# Replacing residues in a minibinder against an alpha/beta hydrolase

The starting design is a 67-residue minibinder that lies against its target, an alpha/beta hydrolase, with a helix, two strands and the long loop between those strands. Every structure and outcome here comes from computation, and none from a binding experiment.

Target sequence: MIVVCPTYNNESQEDSSDYSLAIQLTDNYHNELVNDLIPAVEGTYSTYAQDTTQEGLRASRDHRAFCGFSMGSVATWRTFQYCLDYFRYFMPSSGSLSFDGEDMASIVRDSGHEWNDFFIFAASGTDDFAYSSFKNQIEAMADVNDGTFRYADNEREGNLYFLEEENGTHSGEYAMQYFYNGLCWIWK

Starting binder sequence: GRRRRTREEDERRWRRLVPQLIPLLRRLVRRRGERAEDGRSPLVIVDLQEFGAPLPRRVEVFRLHAH

The predicted pose of the binder on its target:
């Protein structure tokens, strides 16, 4: 397993303290992720990509996951939005993007991917300040009645799951446990 | 403006989080029986960035094997 921990909120103080800019950074990161980070890492280490062309990276998508906490969770949803051709697995934790389930479903339909081409293992603690908003997004997605999202705890039966950690707070330490749980479930 | 102490605090925060992540993911690799001799590894991106908690400019890469 190759684990990559990138940062991109560090050019100025406003990158992490101005919410509008922080959100814009997560909306734009997919360009660096696909065009720079992934080719550099997968060109250096032995992964499932046969080469670092777009074709090689798309062909190996089954072996690529994006996990994110807080603002990194928003980036996880943006990676789902823009990079479904490059990632199969997504683990957002404690950061929401949209409360419109139809908008989220249209991402999948527009991509040409089917329900069994991805899995979202979502997680949040019940004492996390972001919990209510995060839960609202997951419920809105699960309520879309066209077969795009199928709620299940395994990828044979569905593609969307929400782990609620009783008394869990907003911290990277909790999110790391969630990422471990999600990876165990997805790559059984 | 940022204080010089603030950059050192950001670096220390990062060093606390990453050492907790790696042992967990190494346990996962052991459960799956993944070995270096398999020749190919899946890729996992982990984004731990929070609003109001800047991190140093960094891309850290870890190769995790069962042994």
């Amino acid at each position: 397993m190759i684990v990559v921990c990138p940062t991109y909120n560090n050019e100025s103080q406003e990158d992490s303290s101005d919410y509008s800019l922080a959100i814009q950074l997560t909306d734009n990161y997919h360009n660096e992720l696909v065009n720079d980070l992934i080719p550099a890492v997968e060109g250096t280490y032995s992964t499932y990509a046969q080469d670092t062309t777009q074709e090689g990276l798309r062909a190996s998508r089954d072996h690529r996951a994006f996990c994110g906490f807080s603002m990194g969770s928003v980036a996880t949803w943006r990676t789902f939005q823009y990079c479904l051709d490059y990632f199969r697995y997504f683990m957002p934790s404690s950061g929401s993007l949209s409360f419109d389930g139809e908008d989220m479903a249209s991402i999948v339909r527009d991509s040409g991917h089917e329900w069994n081409d991805f899995f979202i293992f979502a997680a949040s603690g019940t004492d996390d300040f972001a919990y209510s908003s995060f839960k609202n997004q997951i419920e809105a997605m699960a309520d879309v009645n066209d077969g795009t999202f199928r709620y299940a705890d395994n990828e044979r039966e569905g593609n969307l799951y929400f782990l609620e950690e009783e008394n869990g707070t907003h911290s990277g330490e909790y999110a790391m446990q969630y990422f471990y749980n999600g990876l165990c479930w997805i790559w059984k | 403006g940022r204080r010089r102490r603030t950059r050192e605090e950001d670096e220390r925060r990062w060093r606390r989080l990453v050492p907790q992540l790696i042992p967990l993911l190494r346990r996962l690799v052991r459960r799956r029986g993944e070995r270096a001799e398999d020749g190919r590894s899946p890729l996992v991106i982990v984004d731990l960035q929070e609003f109001g908690a800047p991190l140093p400019r960094r891309v850290e890469v870890f190769r995790l094997h069962a042994h």

The binder's first strand, L43 to D47, pairs with target I2 and V4 on one side and target H63 to F69 on the other. Its second strand, V59 to L64, runs beside target M1 to C5. The connecting loop reaches toward target T7, Y19 and M71, while the helix lays leucines against target M176, Y180 and L183.

## Round 1: D47N

D47N improves the modelled interface greatly and becomes the running best. At the end of the first strand, aspartate hydrogen-bonds to target Y8. Asparagine bonds to the backbone of target P6 instead, keeping the pairing with target C67 and F69. A neutral amide can donate a hydrogen bond and is cheaper to bury than a carboxylate, which probably explains the gain.

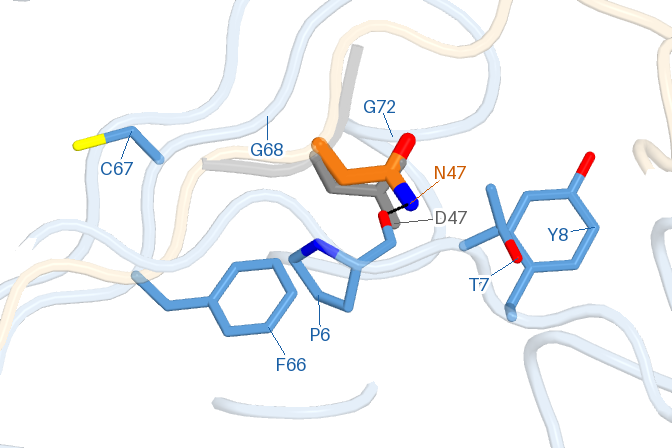
Binder D47N, with the old side chain in gray, the new one in orange, and target residues including P6, Y8 and F66 in blue. Each close-up shows one of several predicted models, with close polar atoms joined by dashes; the description keeps to bonds found in a majority of the models.

## Round 2: S41A+F51I+R63E

With S41A+F51I+R63E, the modelled interface deteriorates, and the set is dropped. In the running best, loop residue F51 reaches target G95, F129, A130 and H170; the smaller isoleucine loses these but stays against target Y19 and M71. Binder A41 gives up serine's hydrogen bond to the target M1 backbone, and binder E63 keeps target Y45 while adding I2. The cost cannot be assigned to any one replacement.

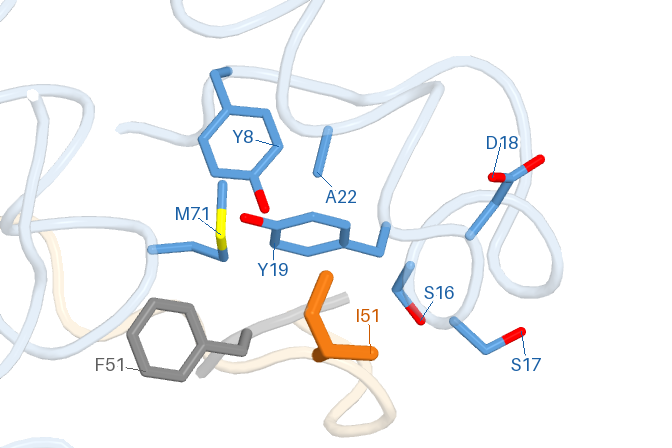
Binder F51I beside target S17, Y19 and M71.

## Round 3: F51P

The modelled interface also deteriorates with F51P, so D47N alone remains the running best. Proline still touches target Y19 and M71, but loses the pocket around target F129 and H170 and the backbone hydrogen bond to target S70. Its small ring and missing backbone NH are plausible causes.

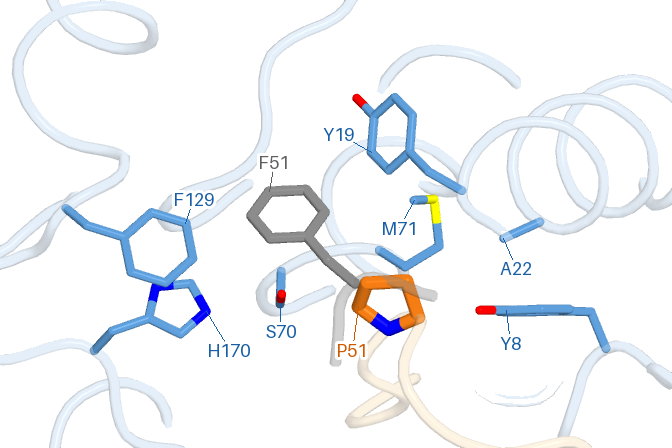
Binder F51P among target Y19, S70, M71 and F129.

## Round 4: S41A+F51I+P54V

S41A+F51I+P54V improves the modelled interface, and all three join D47N in the running best. In the long loop, P54 rests against target S16, whereas valine meets target N10, L21 and L25. Binder I51 keeps the backbone bond to target S70, binder A53 gains one to target Y8, and binder A41 stays against target M1 and I2.

Round 2 shares two of these replacements, so the difference lies in adding P54V, omitting R63E, or both. Valine's hydrophobic contact with the target leucines is a likely contributor.

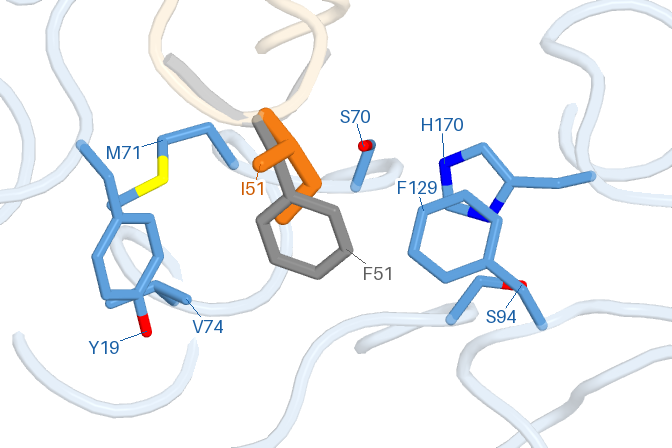
Binder F51I with target Y19, S70, M71 and H170.

## Round 5: G52W+P56Y+R57T

Under G52W+P56Y+R57T, the modelled interface deteriorates sharply, so the running best stands. The long loop loses backbone bonds from G52 to target D18 and from P56 to target T7. Threonine hydrogen-bonds to target N9 but cannot reproduce arginine's salt bridges with target E11 and E32. Both lost charge pairing and a loop distorted by bulky rings may contribute.

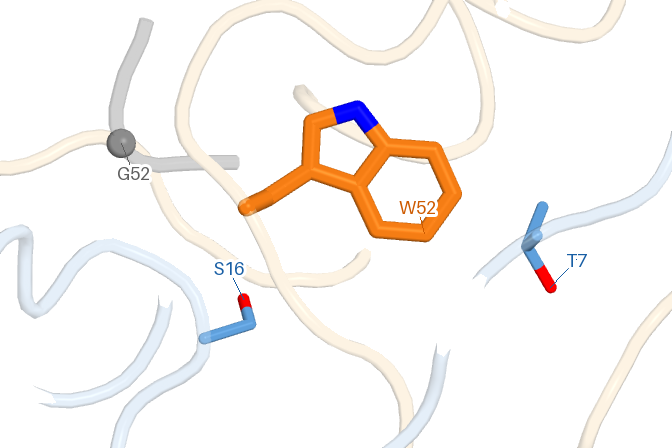
Binder G52W near target T7 and S16, with the old binder laid onto the new pose.

## Round 6: R4S+I51P+P56E

R4S+I51P+P56E makes the modelled interface deteriorate markedly and is discarded. Near the binder's N terminus, serine forfeits the salt bridge to target D18. In the long loop, P51 loses the backbone bond to target S70, as in round 3, and E56 only grazes target T7, where proline made a backbone bond.

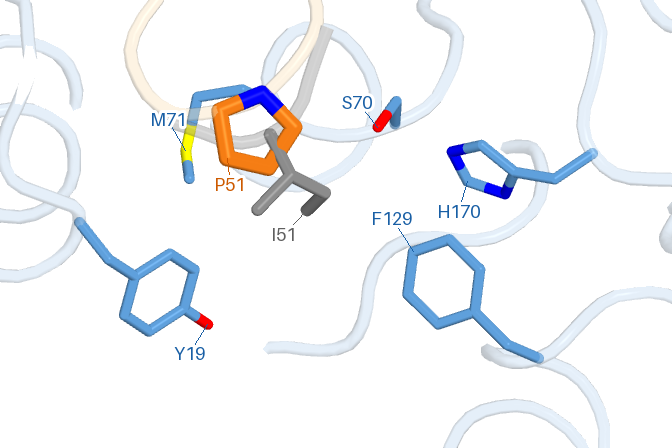
Binder I51P beside target Y19, S70 and M71.

## Round 7: E34D

E34D leaves the modelled interface essentially unchanged and is not kept. Neither acid makes a lasting target contact from this loop after the helix. Nearby binder R32 loses hydrogen bonds to the backbone of target L183, C184 and I186, which suggests that these matter little.

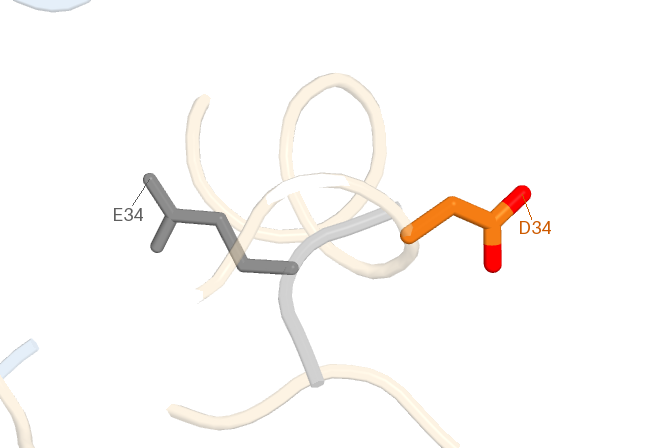
Binder E34D, with the old binder laid onto the new pose and no target residue near enough to draw.

## Round 8: V44K+Q49M+V61M

The modelled interface deteriorates severely with V44K+Q49M+V61M, and the set is rejected. The binder can no longer be placed reliably, so only the old contacts offer clues. First-strand V44 sits among target M1, L183 and W187, a hydrophobic site probably hostile to lysine's charge. Methionine cannot reproduce the side-chain bond from binder Q49 to the target Y8 backbone, and may fit differently from binder V61 against target V4 and Y45.

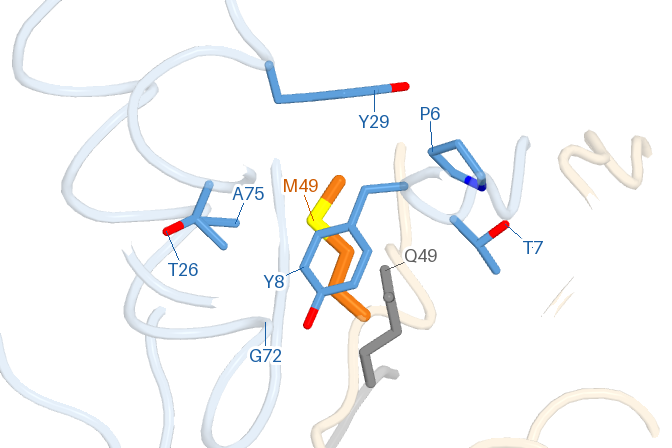
Binder Q49M with target T7, Y8 and G72.

## Round 9: V54H

On its own, V54H causes the modelled interface to deteriorate steeply, so valine stays. Histidine touches target D15 in place of N10, L21 and L25, and binder G52 and A53 lose their backbone bonds to the target. The larger, polar ring seems unable to occupy valine's site, unsettling the surrounding loop.

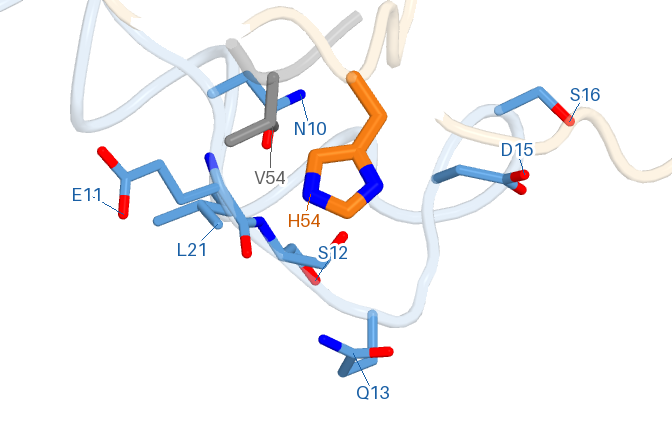
Binder V54H near target N10, D15 and L21.

## Round 10: R32E

The modelled interface holds level with R32E, which is not adopted. At the helix end, arginine hydrogen-bonds to the backbone of target L183, C184, I186 and W187, while glutamate merely leans on W187. As in round 7, these bonds appear dispensable, perhaps because water can replace them.

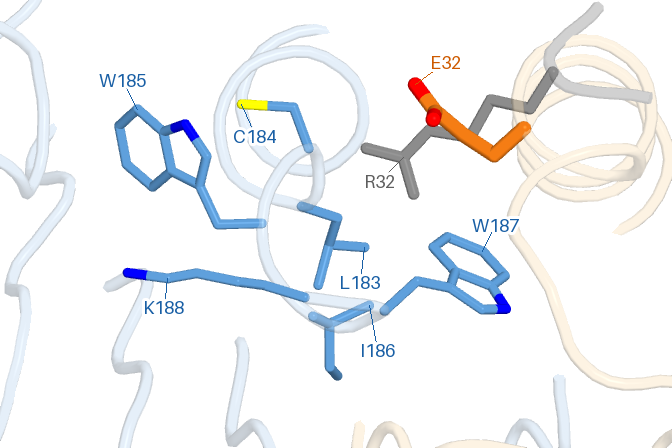
Binder R32E beside target L183, C184 and W187.

## Round 11: R5P+L28I+E60D

After R5P+L28I+E60D, the modelled interface deteriorates, leaving the running best in place. Proline removes the backbone bonds between binder R5 and target S17. In the helix, I28 retains target Y180, L183 and C184 and adds M1, while second-strand D60 still pairs with target C5. The lost bonds may be responsible, though isoleucine's lower helix preference could also count.

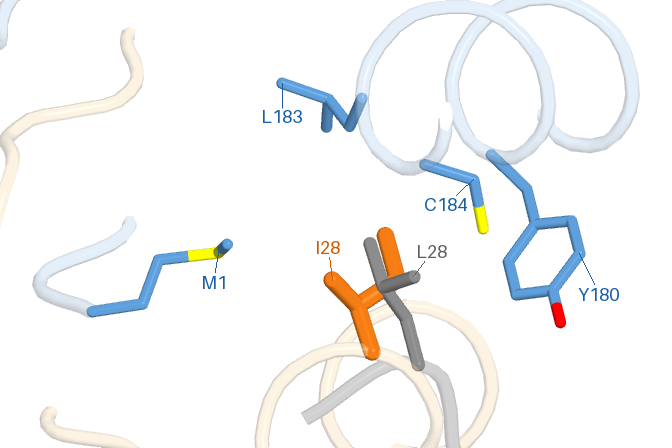
Binder L28I among target M1, Y180, L183 and C184.

## Round 12: L43I+L55F+E60P

L43I+L55F+E60P makes no appreciable difference to the modelled interface and is set aside. First-strand I43 adds contact with target V4 and V41, and second-strand P60 preserves pairing with target C5. Loop residue F55 stays on target T7 but loses the backbone bond to target N10. Gains and losses may cancel, or each may be small.

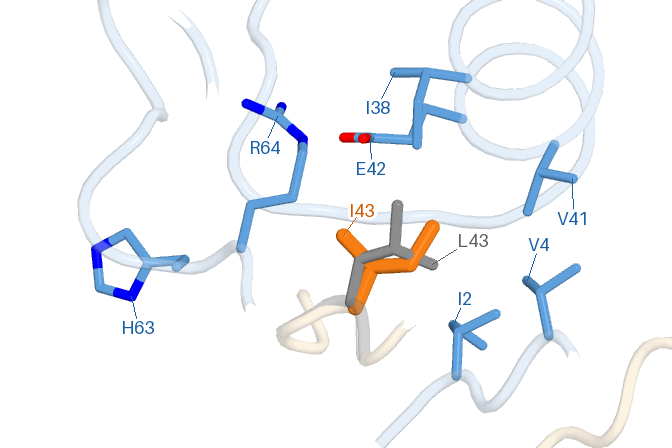
Binder L43I among target I2, V4, V41 and R64.

## Round 13: L21Q+L55M+V59A

With L21Q+L55M+V59A, the modelled interface deteriorates heavily, and none is retained. Glutamine brings a polar group to the helix face against target M176, also touching E173. Binder M55 leaves target T7 and only brushes N10 and Q13, while second-strand A59 touches target P6 instead of L37. Poorer hydrophobic packing at several sites is a reasonable reading.

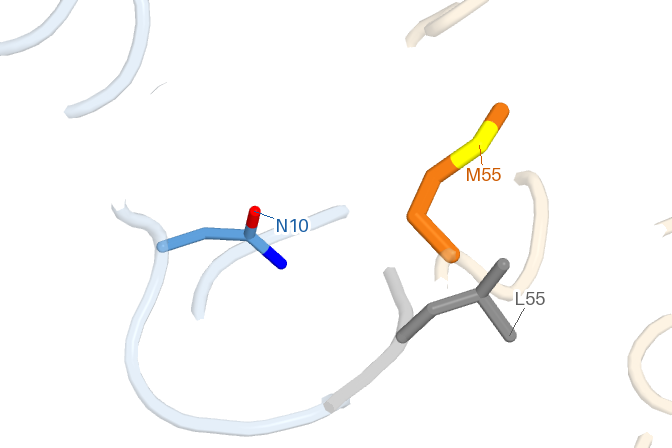
Binder L55M near target N10, with the old binder laid onto the new pose.

## Round 14: R16S

R16S leaves the modelled interface about where it was, and the running best keeps arginine. The helix loses a salt bridge to target E173, and serine finds no steady partner. That charge pair apparently contributes little.

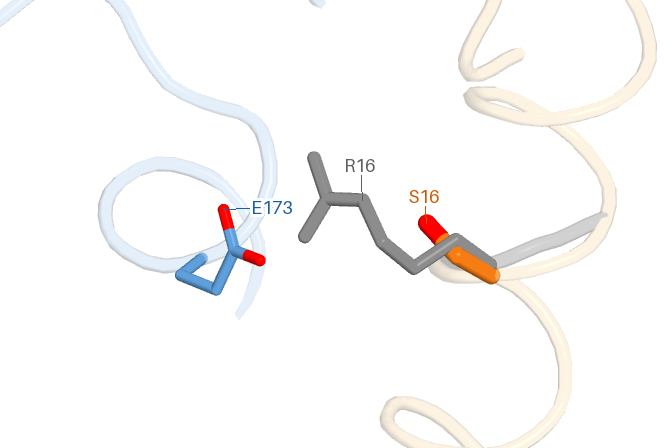
Binder R16S opposite target E173.

## Round 15: R31L

The modelled interface neither improves nor deteriorates noticeably with R31L, which is passed over. Arginine in the helix hydrogen-bonds to target Y180, whereas leucine scarcely reaches that ring. This polar contact, too, seems optional.

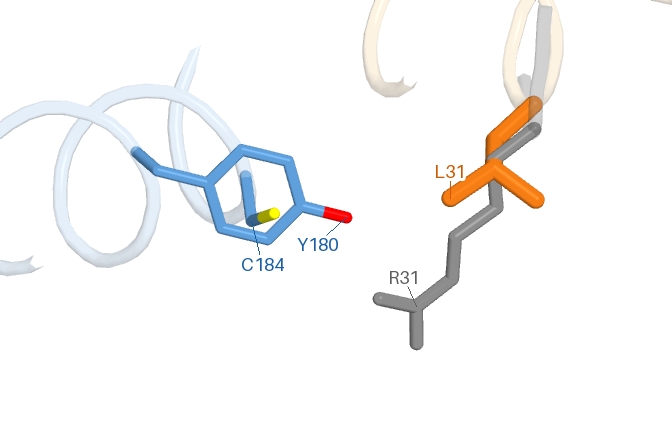
Binder R31L near target Y180 and C184.

## Round 16: A41K

A41K has no clear effect on the modelled interface, so alanine remains. In the loop before the first strand, both residues lie against target M1 and I2 and share a backbone bond with target S46. Lysine's charged tip can presumably stay in solvent.

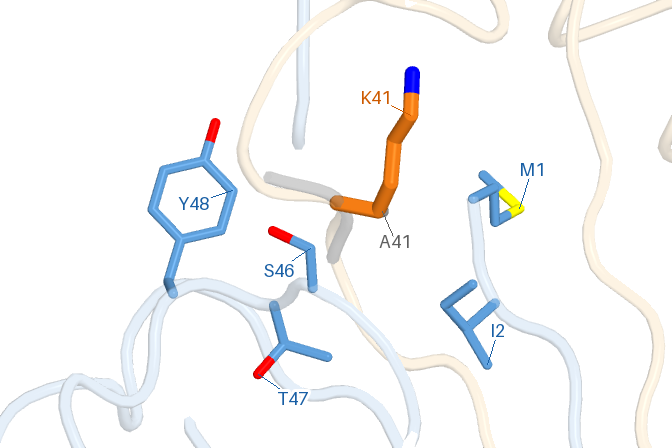
Binder A41K beside target M1, I2 and S46.

## Round 17: L55F

Tried alone, L55F leaves the modelled interface much the same and is not carried forward. As in round 12, phenylalanine keeps leucine's contact with target T7 while the backbone bond to target N10 disappears. This loop position seems to accept either hydrophobic shape.

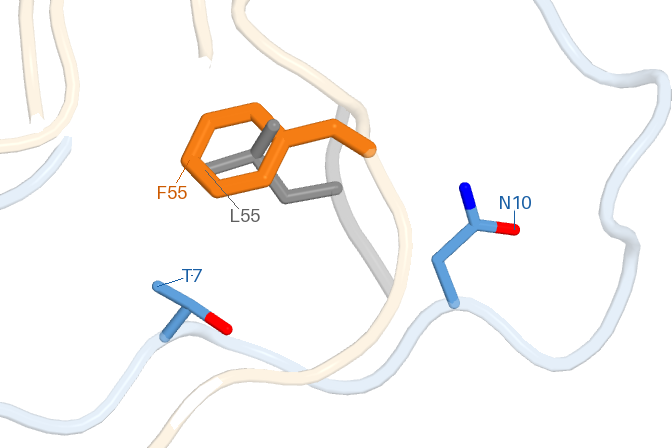
Binder L55F next to target T7 and N10.

## Round 18: N47D+V54P+R63E

The modelled interface deteriorates strongly under N47D+V54P+R63E, and the set is dropped. Binder D47 returns to target Y8, abandoning the P6 backbone, and binder P54 trades target N10, L21 and L25 for S16. Binder E63 again touches target I2 and Y45. The result agrees with rounds 1 and 9, although it does not separate the three effects.

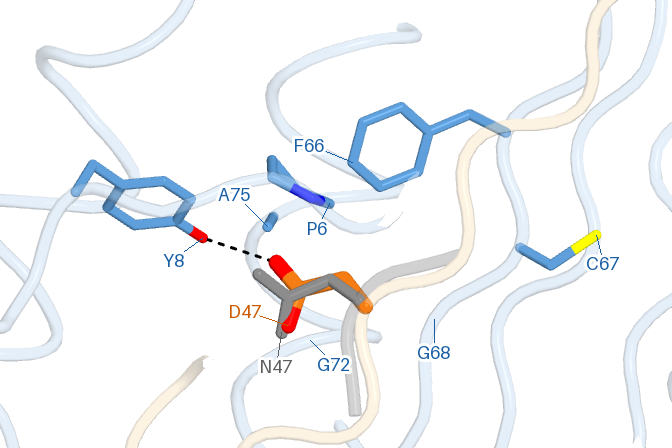
Binder N47D among target P6, Y8, F66 and G72.

## The final design: S41A+D47N+F51I+P54V

The overall best is the design from round 4. Its interface is confidently modelled and greatly improved over the start.

Final binder sequence: GRRRRTREEDERRWRRLVPQLIPLLRRLVRRRGERAEDGRAPLVIVNLQEIGAVLPRRVEVFRLHAH

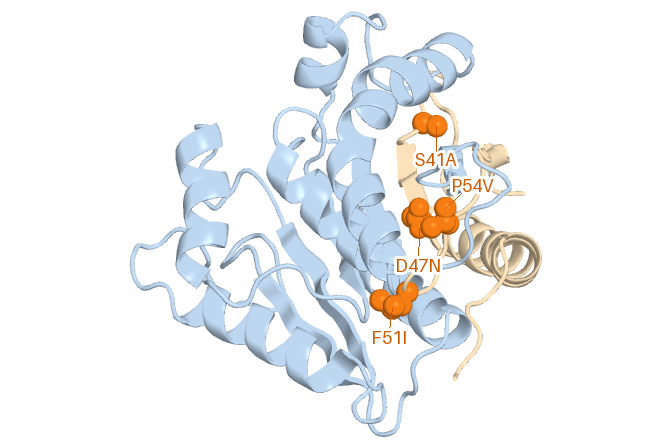
The whole final complex, with the target in pale blue, the binder in pale orange, and the side chains of S41A+D47N+F51I+P54V as orange spheres.

## What this target wants from a binder

The predictions favor a binder whose strands pair with the target backbone and present hydrophobic side chains at positions 43 to 46, 59 and 61. At binder position 47 they clearly prefer asparagine, which bonds to the target P6 backbone, over aspartate.

In the binder's long loop, they favor compact, hydrophobic valine at 54 against target L21 and L25, isoleucine or phenylalanine at 51 against target Y19 and M71, and leucine or phenylalanine at 55 against target T7. Keeping binder Q49, G52, P56 and R57, the helix leucines L21 and L28, and the N-terminal R4 and R5 also looks prudent, though that evidence comes only from combined replacements.

The predictions disfavor aspartate at 47, proline at 51 and histidine at 54, and probably a buried charge at 44. Binder positions 16, 31, 32, 34 and 41 tolerate the single replacements tried, so the enclosed strand and the loop's anchors appear to matter more than polar contacts along the edge.